The target is an N-acetyltransferase from Bifidobacteriaceae, possibly one domain of a larger protein. The site is a helix with exposed isoleucine and alanine side chains, flanked by loops and edged with charged residues. The binder is a 118-residue nanobody.

Target sequence: MTEYTYRIAGEHDLRAITDIYNAAVIAGGSSADLSPRTLEQRKVWVESHQDPYAVFVVEAADDDGNPQAVGFGALSVFYDRAGYDGVTDLAYYVDPAWQGKGVGTYTLTKLLEECRKRNMRKACGIIFADNAGSIALMRRFGFTQFGLMPAAATDSTGTMRDMSYWYLDL

Starting nanobody: EVQLVESGGGLVQPGGSLTLSCAASGFTVSSYLNAWYRQAPGKKRELVAAILIDGITYYMDSVKGRFTISRDNAKNSVYLQMNSLRAEDTAVYYCARAEKGKPESLSWGQGTLVTVSS

Co-folded model of the target and the binder:
């Protein structure tokens, strides 16, 4: 069994977070960014997460027993209005080489544990409607779909996709 | 049938150069996002370089300035020019194409081994 761990992202994690995110952008179907982001752009994004919001790195051991980043997750601001305090927009990204190995399930489990520790009221997922893996995670964790925006955004592959909107009461 | 066939790997001394080729069939390289990944022994497969449909290129930081991704539409091929090779570049290199119909999915070649050692 692959054993995963997670921790708060630090400055030393910026390269790994950037590489994992850009791999997801290039694979398509999980981000509405049309091209890879620079290290500085991802640094700004990571640093914008002020308590109670946060970014986490998910790790697994390589063959030598050393930790390697295989994914990351975030509790982000859902919408910048004070009435939304306690609602978080969840993000999680898995290195494409680690798809189907339980990283997504592990990451979402830990993000929800962190939400509860931080007294969040609701967690949201904003997911391309044809992303079957992410949709399965939403259903598995008991999220309720509350919206669908047809032809909402394109990804790096040039594919126009519908966007689904999900929430979980915490 | 979509196929990606890599070639050009081999043993090279530090500081040397290699050109990897990826011959594509079953699709037109200029209509897809294409990428090179690599996997060092015991490590995860990692993105090295990509060329987007519009021709914009991306490189991981450790290879920027040393590696160049390109495509030749007449030969329906994608290339990775690797210069100033280092021991840490030792890996199996894979050609990949992003899928349009299946999110978070790539089509892969079989890989070509690059070994950088003195």
């Amino acid at each position: 069994m692959t054993e995963y761990t997670y921790r708060i992202a630090g400055e030393h994690d910026l390269r790994a977070i950037t590489d994992i995110y850009n791999a997801a952008v290039i694979a398509g179907g999980s981000s509405a960014d049309l091209s890879p982001r620079t290290l500085e752009q991802r640094k700004v994004w990571v640093e914008s997460h002020q308590d109670p919001y946060a970014v986490f790195v998910v790790e697994a051991a390589d063959d030598d027993g050393n930790p390697q980043a295989v994914g990351f997750g975030a509790l982000s601001v859902f919408y910048d209005r004070a009435g939304y305090d306690g609602v978080t927009d969840l993000a999680y990204y898995v290195d494409p080489a680690w798809q189907g190995k339980g990283v997504g399930t592990y990451t979402l489990t830990k993000l929800l544990e962190e939400c509860r520790k931080r007294n969040m009221r609701k967690a949201c997922g904003i997911i391309f409607a044809d992303n079957a893996g992410s949709i399965a995670l939403m259903r598995r964790f008991g999220f309720t779909q509350f919206g669908l925006m047809p032809a909402a955004a394109t990804d790096s592959t040039g594919t126009m996709r519908d966007m689904s909107y999900w929430y979980l009461d915490l | 049938e979509v196929q990606l066939v890599e070639s050009g790997g081999g043993l090279v001394q530090p500081g040397g150069s290699l050109t990897l080729s990826c011959a594509a069939s079953g699709f037109t390289v200029s209509s897809y996002l294409n990428a090179w990944y690599r996997q060092a022994p015991g490590k995860k497969r990692e993105l090295v370089a990509a060329i987007l449909i519009d021709g914009i290129t991306y490189y991981m930081d450790s290879v920027k300035g040393r590696f160049t991704i390109s495509r030749d539409n007449a030969k329906n091929s994608v290339y990775l020019q690797m210069n100033s090779l280092r021991a840490e570049d030792t890996a199996v290199y894979y050609c990949a194409r992003a899928e349009k119909g299946k999110p978070e999915s790539l089509s892969w070649g079989q890989g070509t081994l690059v070994t950088v050692s003195s």

All structures and binding changes here are computed predictions, not experimental observations. Numbering runs sequentially along each chain and follows no antibody scheme.

At the start, binder L33 (CDR1), L47 (framework) and A50 (CDR2) gather around target I26, while binder L52 and Y58 (CDR2) meet target P36. In CDR3, P103 and E104 engage the target loops around G29 and N131, and L106 covers target A27. Framework residues K43, K44 and D61 form salt bridges with target D62, D95 and R15, respectively. Each design makes one swap in the running best and is compared with it.

The first design swaps G to D at position 101, in CDR3, and is predicted to be strongly beneficial. Neither residue keeps a stable contact with the target, so the contacts don't explain the gain. Replacing a flexible glycine may restrict the loop to a useful shape, but that is an inference. D101 is carried forward.

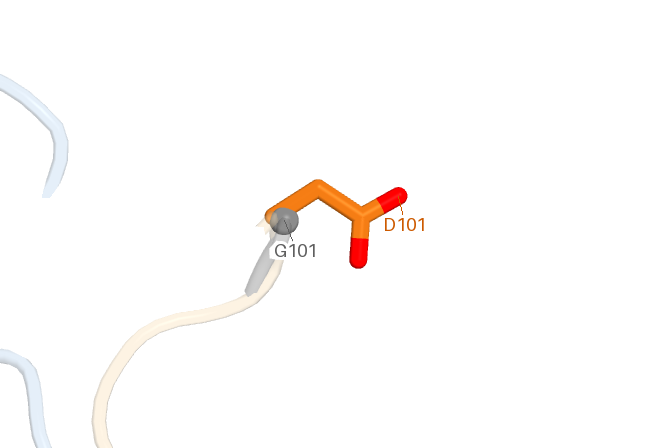
G to D at position 101, with no target residue near enough to draw; close-ups show the old side chain in gray, the new one in orange and any target residues in blue. Only one of the repeated predictions is pictured each time, with dashes for its possible hydrogen bonds; only those that persist from model to model count as bonds in the text.

Swapping E to Y at position 99, also in CDR3, is expected to hurt badly. The glutamate only grazes target A27, T157 and R161, and with tyrosine the complex cannot be modelled reliably. The ring may be too bulky here, though there is no dependable structure to check that against.

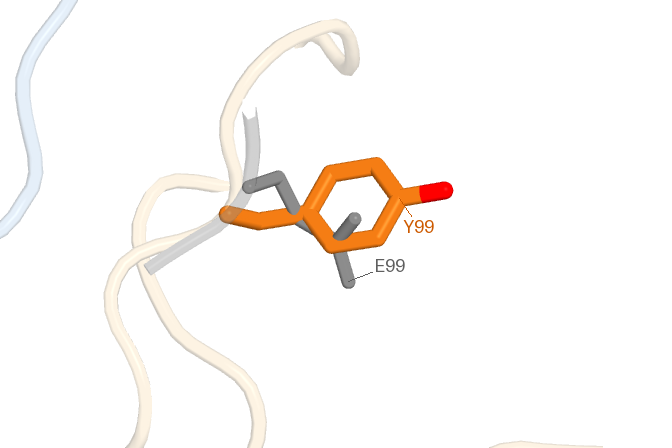
E to Y at position 99, with no target residue close enough to show.

At the same spot, E to N at position 99 is predicted to be advantageous. Asparagine stays at the fringe of target T157 and R161 and no longer reaches A27. No new contact accounts for the gain; perhaps a shorter, uncharged amide sits more comfortably in the loop. N99 joins D101 in the running best.

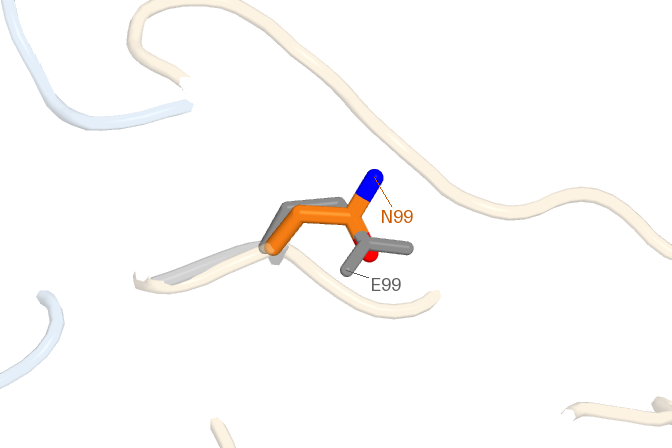
E to N at position 99, with no target residue in drawing range.

N to M at position 34, in CDR1, is predicted to be neutral. Neither side chain engages the target consistently, which may be why trading a polar residue for a hydrophobic one matters so little. Binder A98 picks up contact with target A27 without evident benefit, and N34 stays.

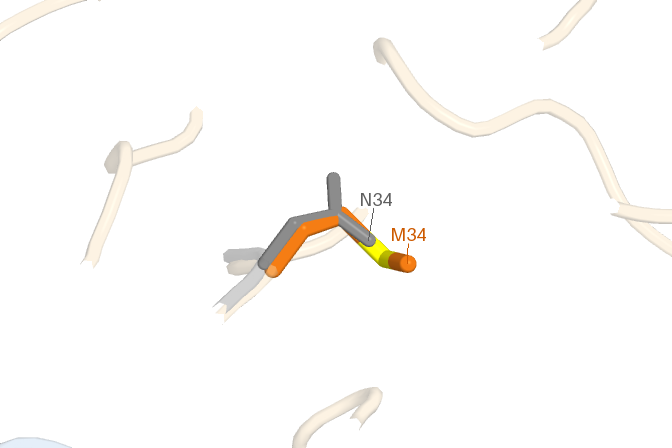
N to M at position 34, with no target residue near enough to appear.

The design with N to T at position 99 is predicted to be strongly deleterious. Threonine keeps the faint contact with target T157 and loses the one with R161, which seems too little to explain the drop. Because threonine is also small and uncharged, shape probably matters: its branch next to the backbone may disturb CDR3.

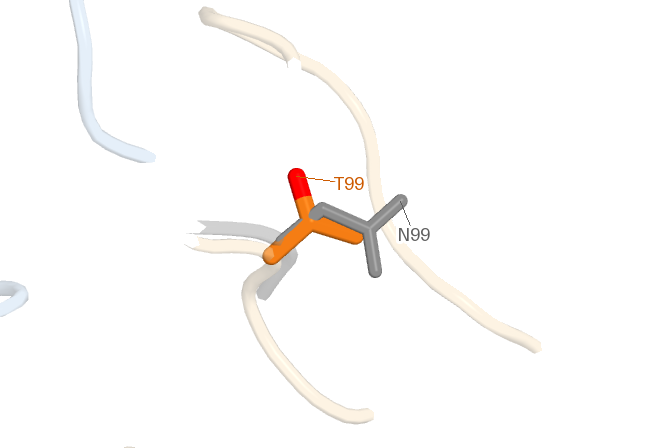
N to T at position 99, with no target residue close enough to draw.

In CDR1, L to V at position 33 is expected to help. Leucine lies against target I26 and S156, and valine keeps only I26. Elsewhere, binder I53 gains contact with target T157 and binder A98 with target A27, while binder K44 loses its packing against target D95. The shorter side chain plausibly lets neighboring loops settle closer. V33 enters the running best.

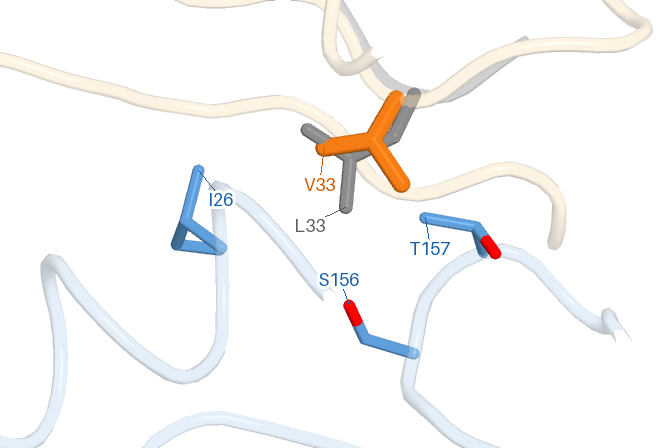
L to V at position 33, with target I26, S156 and T157.

A to G at position 98, at the base of CDR3, is predicted to be very damaging. The alanine methyl rests on target A27, whereas glycine merely skims I26 and A27. Binder L47 also loses target A23. Removing that methyl probably leaves a gap against the helix and loosens the loop, so A98 stays.

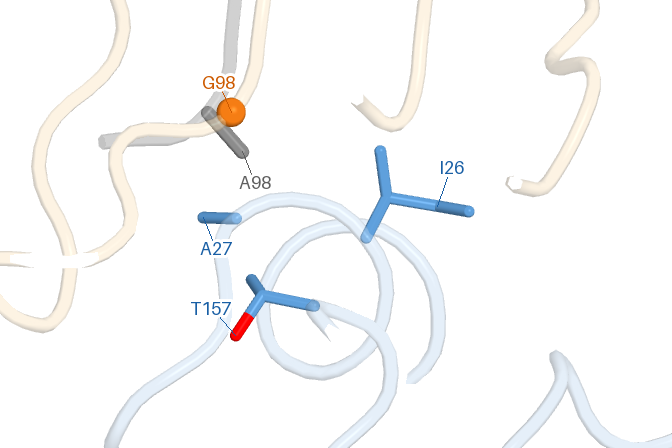
A to G at position 98, beside target I26, A27 and T157.

N to M at position 34 comes up again, now with V33 next door, and is predicted to make no real difference. As before, neither residue holds a contact with the target, and the running best keeps its asparagine.

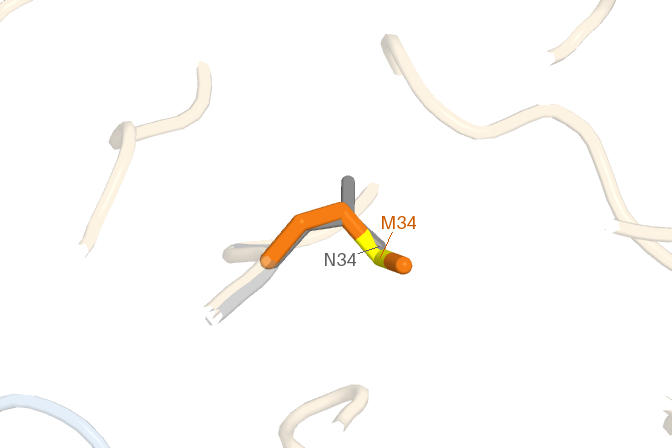
N to M at position 34, again without a target residue near enough to draw.

In CDR2, Y to L at position 58 is expected to hurt considerably. Tyrosine spans target N22 on the helix and P36 on the adjoining loop. Leucine keeps P36 but trades N22 for I26. The broad ring with its polar tip appears to suit this partly polar surface better than an aliphatic side chain does.

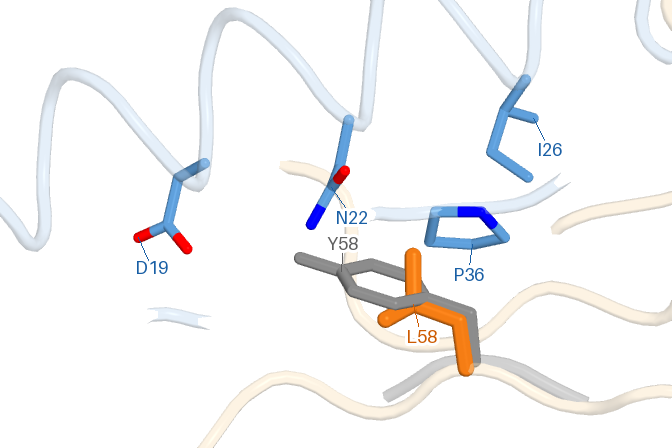
Y to L at position 58, with target D19, N22, I26 and P36.

Swapping A to I at position 50 is predicted to be highly deleterious. Isoleucine retains target I26 and adds P36, and binder K100 gains a backbone hydrogen bond to target T159. However, binder K44, L47 and I53 lose their contacts with target W98, A23 and T157, respectively. The extra bulk seems to shift the nanobody, buying local contact at the expense of the wider fit.

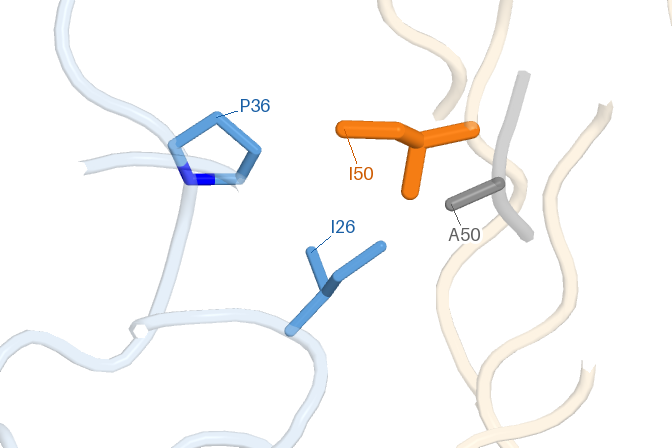
A to I at position 50, next to target I26 and P36.

L to A at position 106, in CDR3, is predicted to be severely damaging. Leucine covers target A27, while alanine makes no lasting contact, and binder V33 and A98 come away from target I26 and A27 too. Binder K43 gains a salt bridge to target D64, and binder K44 shifts its packing from target W98 to D95. These peripheral changes apparently cannot replace hydrophobic cover over the helix.

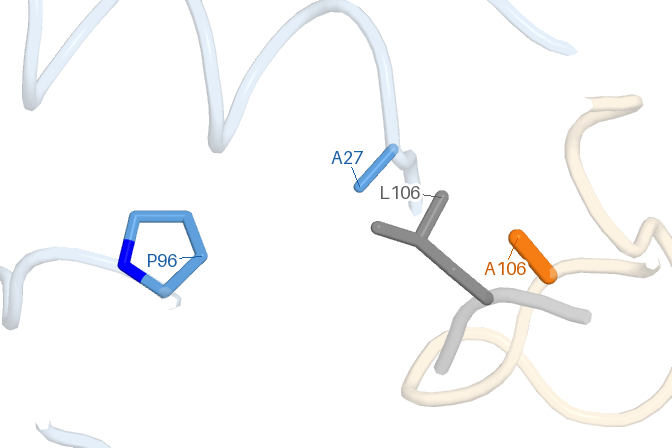
L to A at position 106, with target A27 and P96.

The design carrying L to E at position 52 is expected to hurt binding a great deal. This CDR2 leucine sits against target S35 and P36, and the glutamate version yields no trustworthy bound arrangement. A likely reason is the cost of stripping water from a carboxylate on a patch with no positive partner.

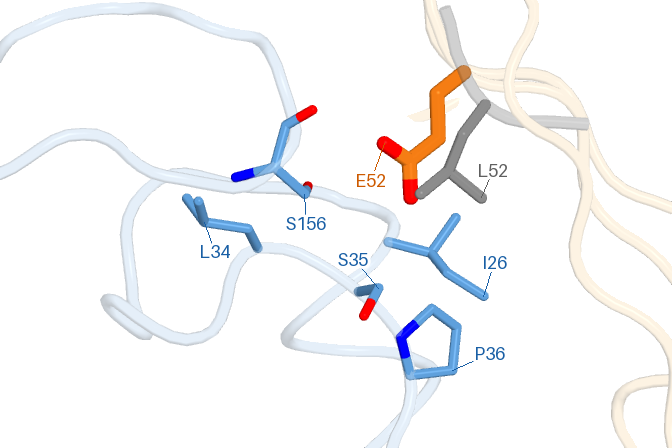
L to E at position 52, among target I26, L34, S35, P36 and S156.

Back in CDR3, K to R at position 100 is predicted to be tolerated, with no clear gain. Both residues make a backbone hydrogen bond to target R161, and arginine also leans on target T157. One long, positive side chain seems about as good as the other, and K100 stays.

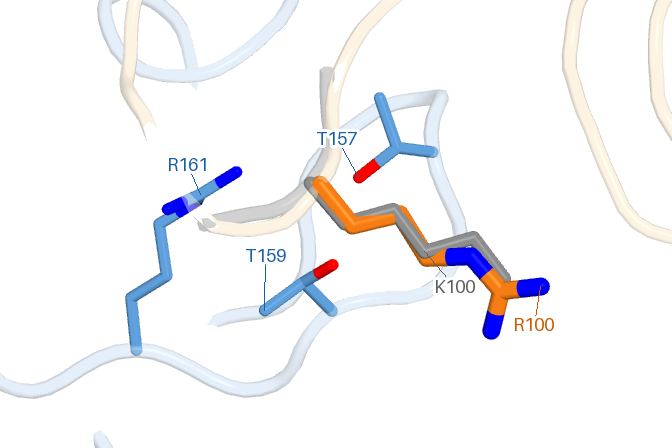
K to R at position 100, with target T157, T159 and R161.

K to S at position 100 is predicted to be strongly deleterious. Like arginine, serine keeps the backbone bond to target R161 and touches T157, so its own contacts don't explain the difference. Binder I53 does lose target T157. Taken together, the variants suggest that length or positive charge matters here beyond the backbone bond.

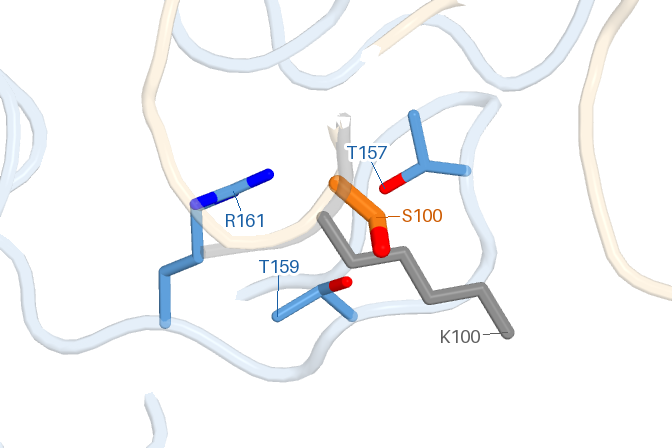
K to S at position 100, with target T157, T159 and R161.

Changing P to S at position 103 is expected to hurt substantially. Proline nestles against target G29, D130 and N131, and serine holds none of them. Binder E104 also loses its backbone bond to target G28 and its contact with S30, and binder V33 loses target I26. The proline ring probably supplies both a packing surface and the rigidity that positions its neighbor.

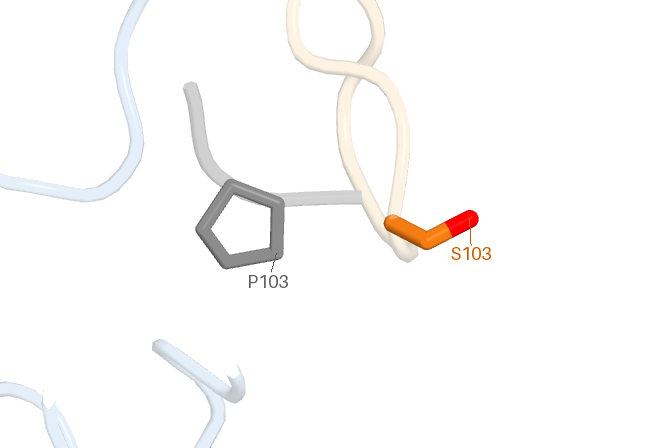
P to S at position 103, with the old binder laid onto the new pose and no target residue close enough to draw.

V to I at position 33 is predicted to be neutral. The contact moves from target I26 to S156 and T157, apparently an even trade. Since isoleucine is as large as leucine, valine's earlier advantage may owe more to branching near the backbone than to size alone. The running best keeps V33.

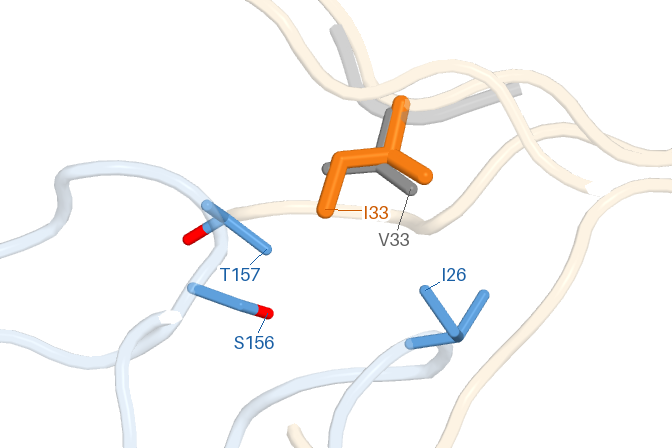
V to I at position 33, with target I26, S156 and T157.

In CDR2, I to A at position 53 is predicted to be tolerated, leaving binding about level. Alanine gives up the contact with target T157, but binder V33 takes it over, and binder K44 gains packing against target D95. The isoleucine contact therefore looks replaceable, although the swap is not kept.

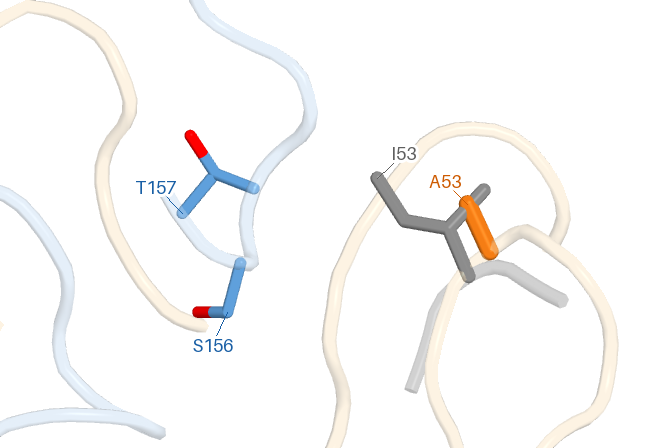
I to A at position 53, near target S156 and T157.

E to L at position 104 is predicted to be deleterious, though less so than the other harmful swaps. Leucine preserves the backbone-to-backbone bond with target G28 and the contact with S30, and adds target A24, but it loses the hydrogen bond to target N131. That polar interaction seems worth more than the added hydrophobic surface, and E104 stays.

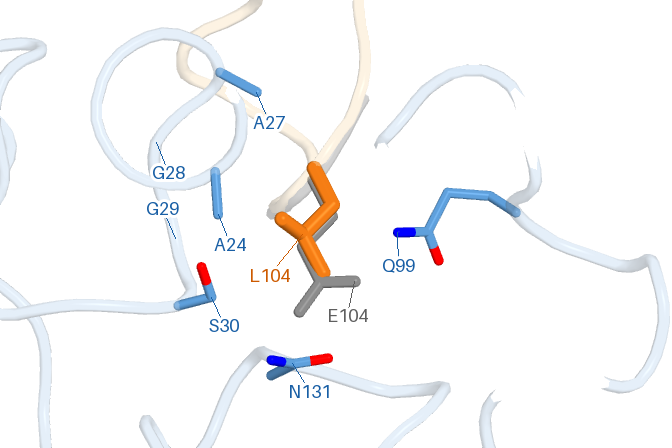
E to L at position 104, with target residues including A24, G28, S30 and N131.

The best design overall combines L to V at position 33, E to N at position 99 and G to D at position 101, and is predicted to bind far better than the start.

Its sequence is: EVQLVESGGGLVQPGGSLTLSCAASGFTVSSYVNAWYRQAPGKKRELVAAILIDGITYYMDSVKGRFTISRDNAKNSVYLQMNSLRAEDTAVYYCARANKDKPESLSWGQGTLVTVSS

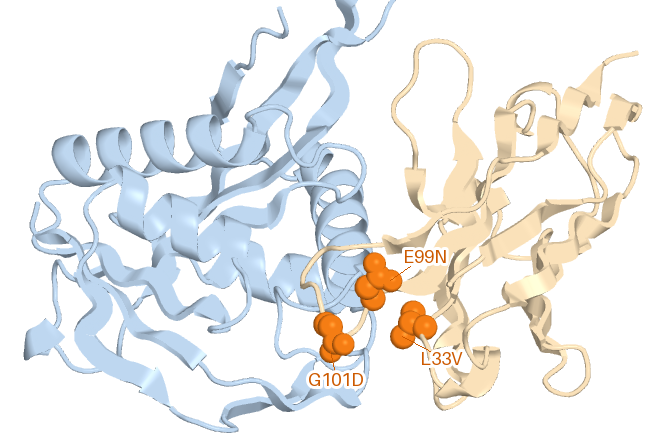
The whole final complex, with the target in pale blue, the binder in pale orange and the side chains that differ from the start as orange spheres.

Against this target, the predictions favor a closely fitted hydrophobic surface over I26 and A27, supplied by binder V33, L47, A50, A98 and L106. Size matters in both directions: isoleucine appears too large at 50, while glycine at 98 and alanine at 106 appear too small. Position 33 does best with valine or isoleucine. Around target P36, the preferred binder residues are leucine at 52 and tyrosine at 58, so avoid a negative charge at the former and losing the ring at the latter.

In CDR3, the predictions favor proline at 103, a hydrogen-bonding glutamate at 104 and a long, positive side chain at 100. They also favor asparagine at 99 and aspartate at 101, even though these make little or no direct contact. Avoid tyrosine or threonine at 99, serine at 100 or 103, and glycine at 101. Binder positions 34 and 53 accept the swaps tried. The framework salt bridges to target R15, D62 and D95 are present in the best design, but no swap tests them directly. The clearest predicted needs are a snug fit on the helix and a CDR3 that holds its place against the neighboring target loops.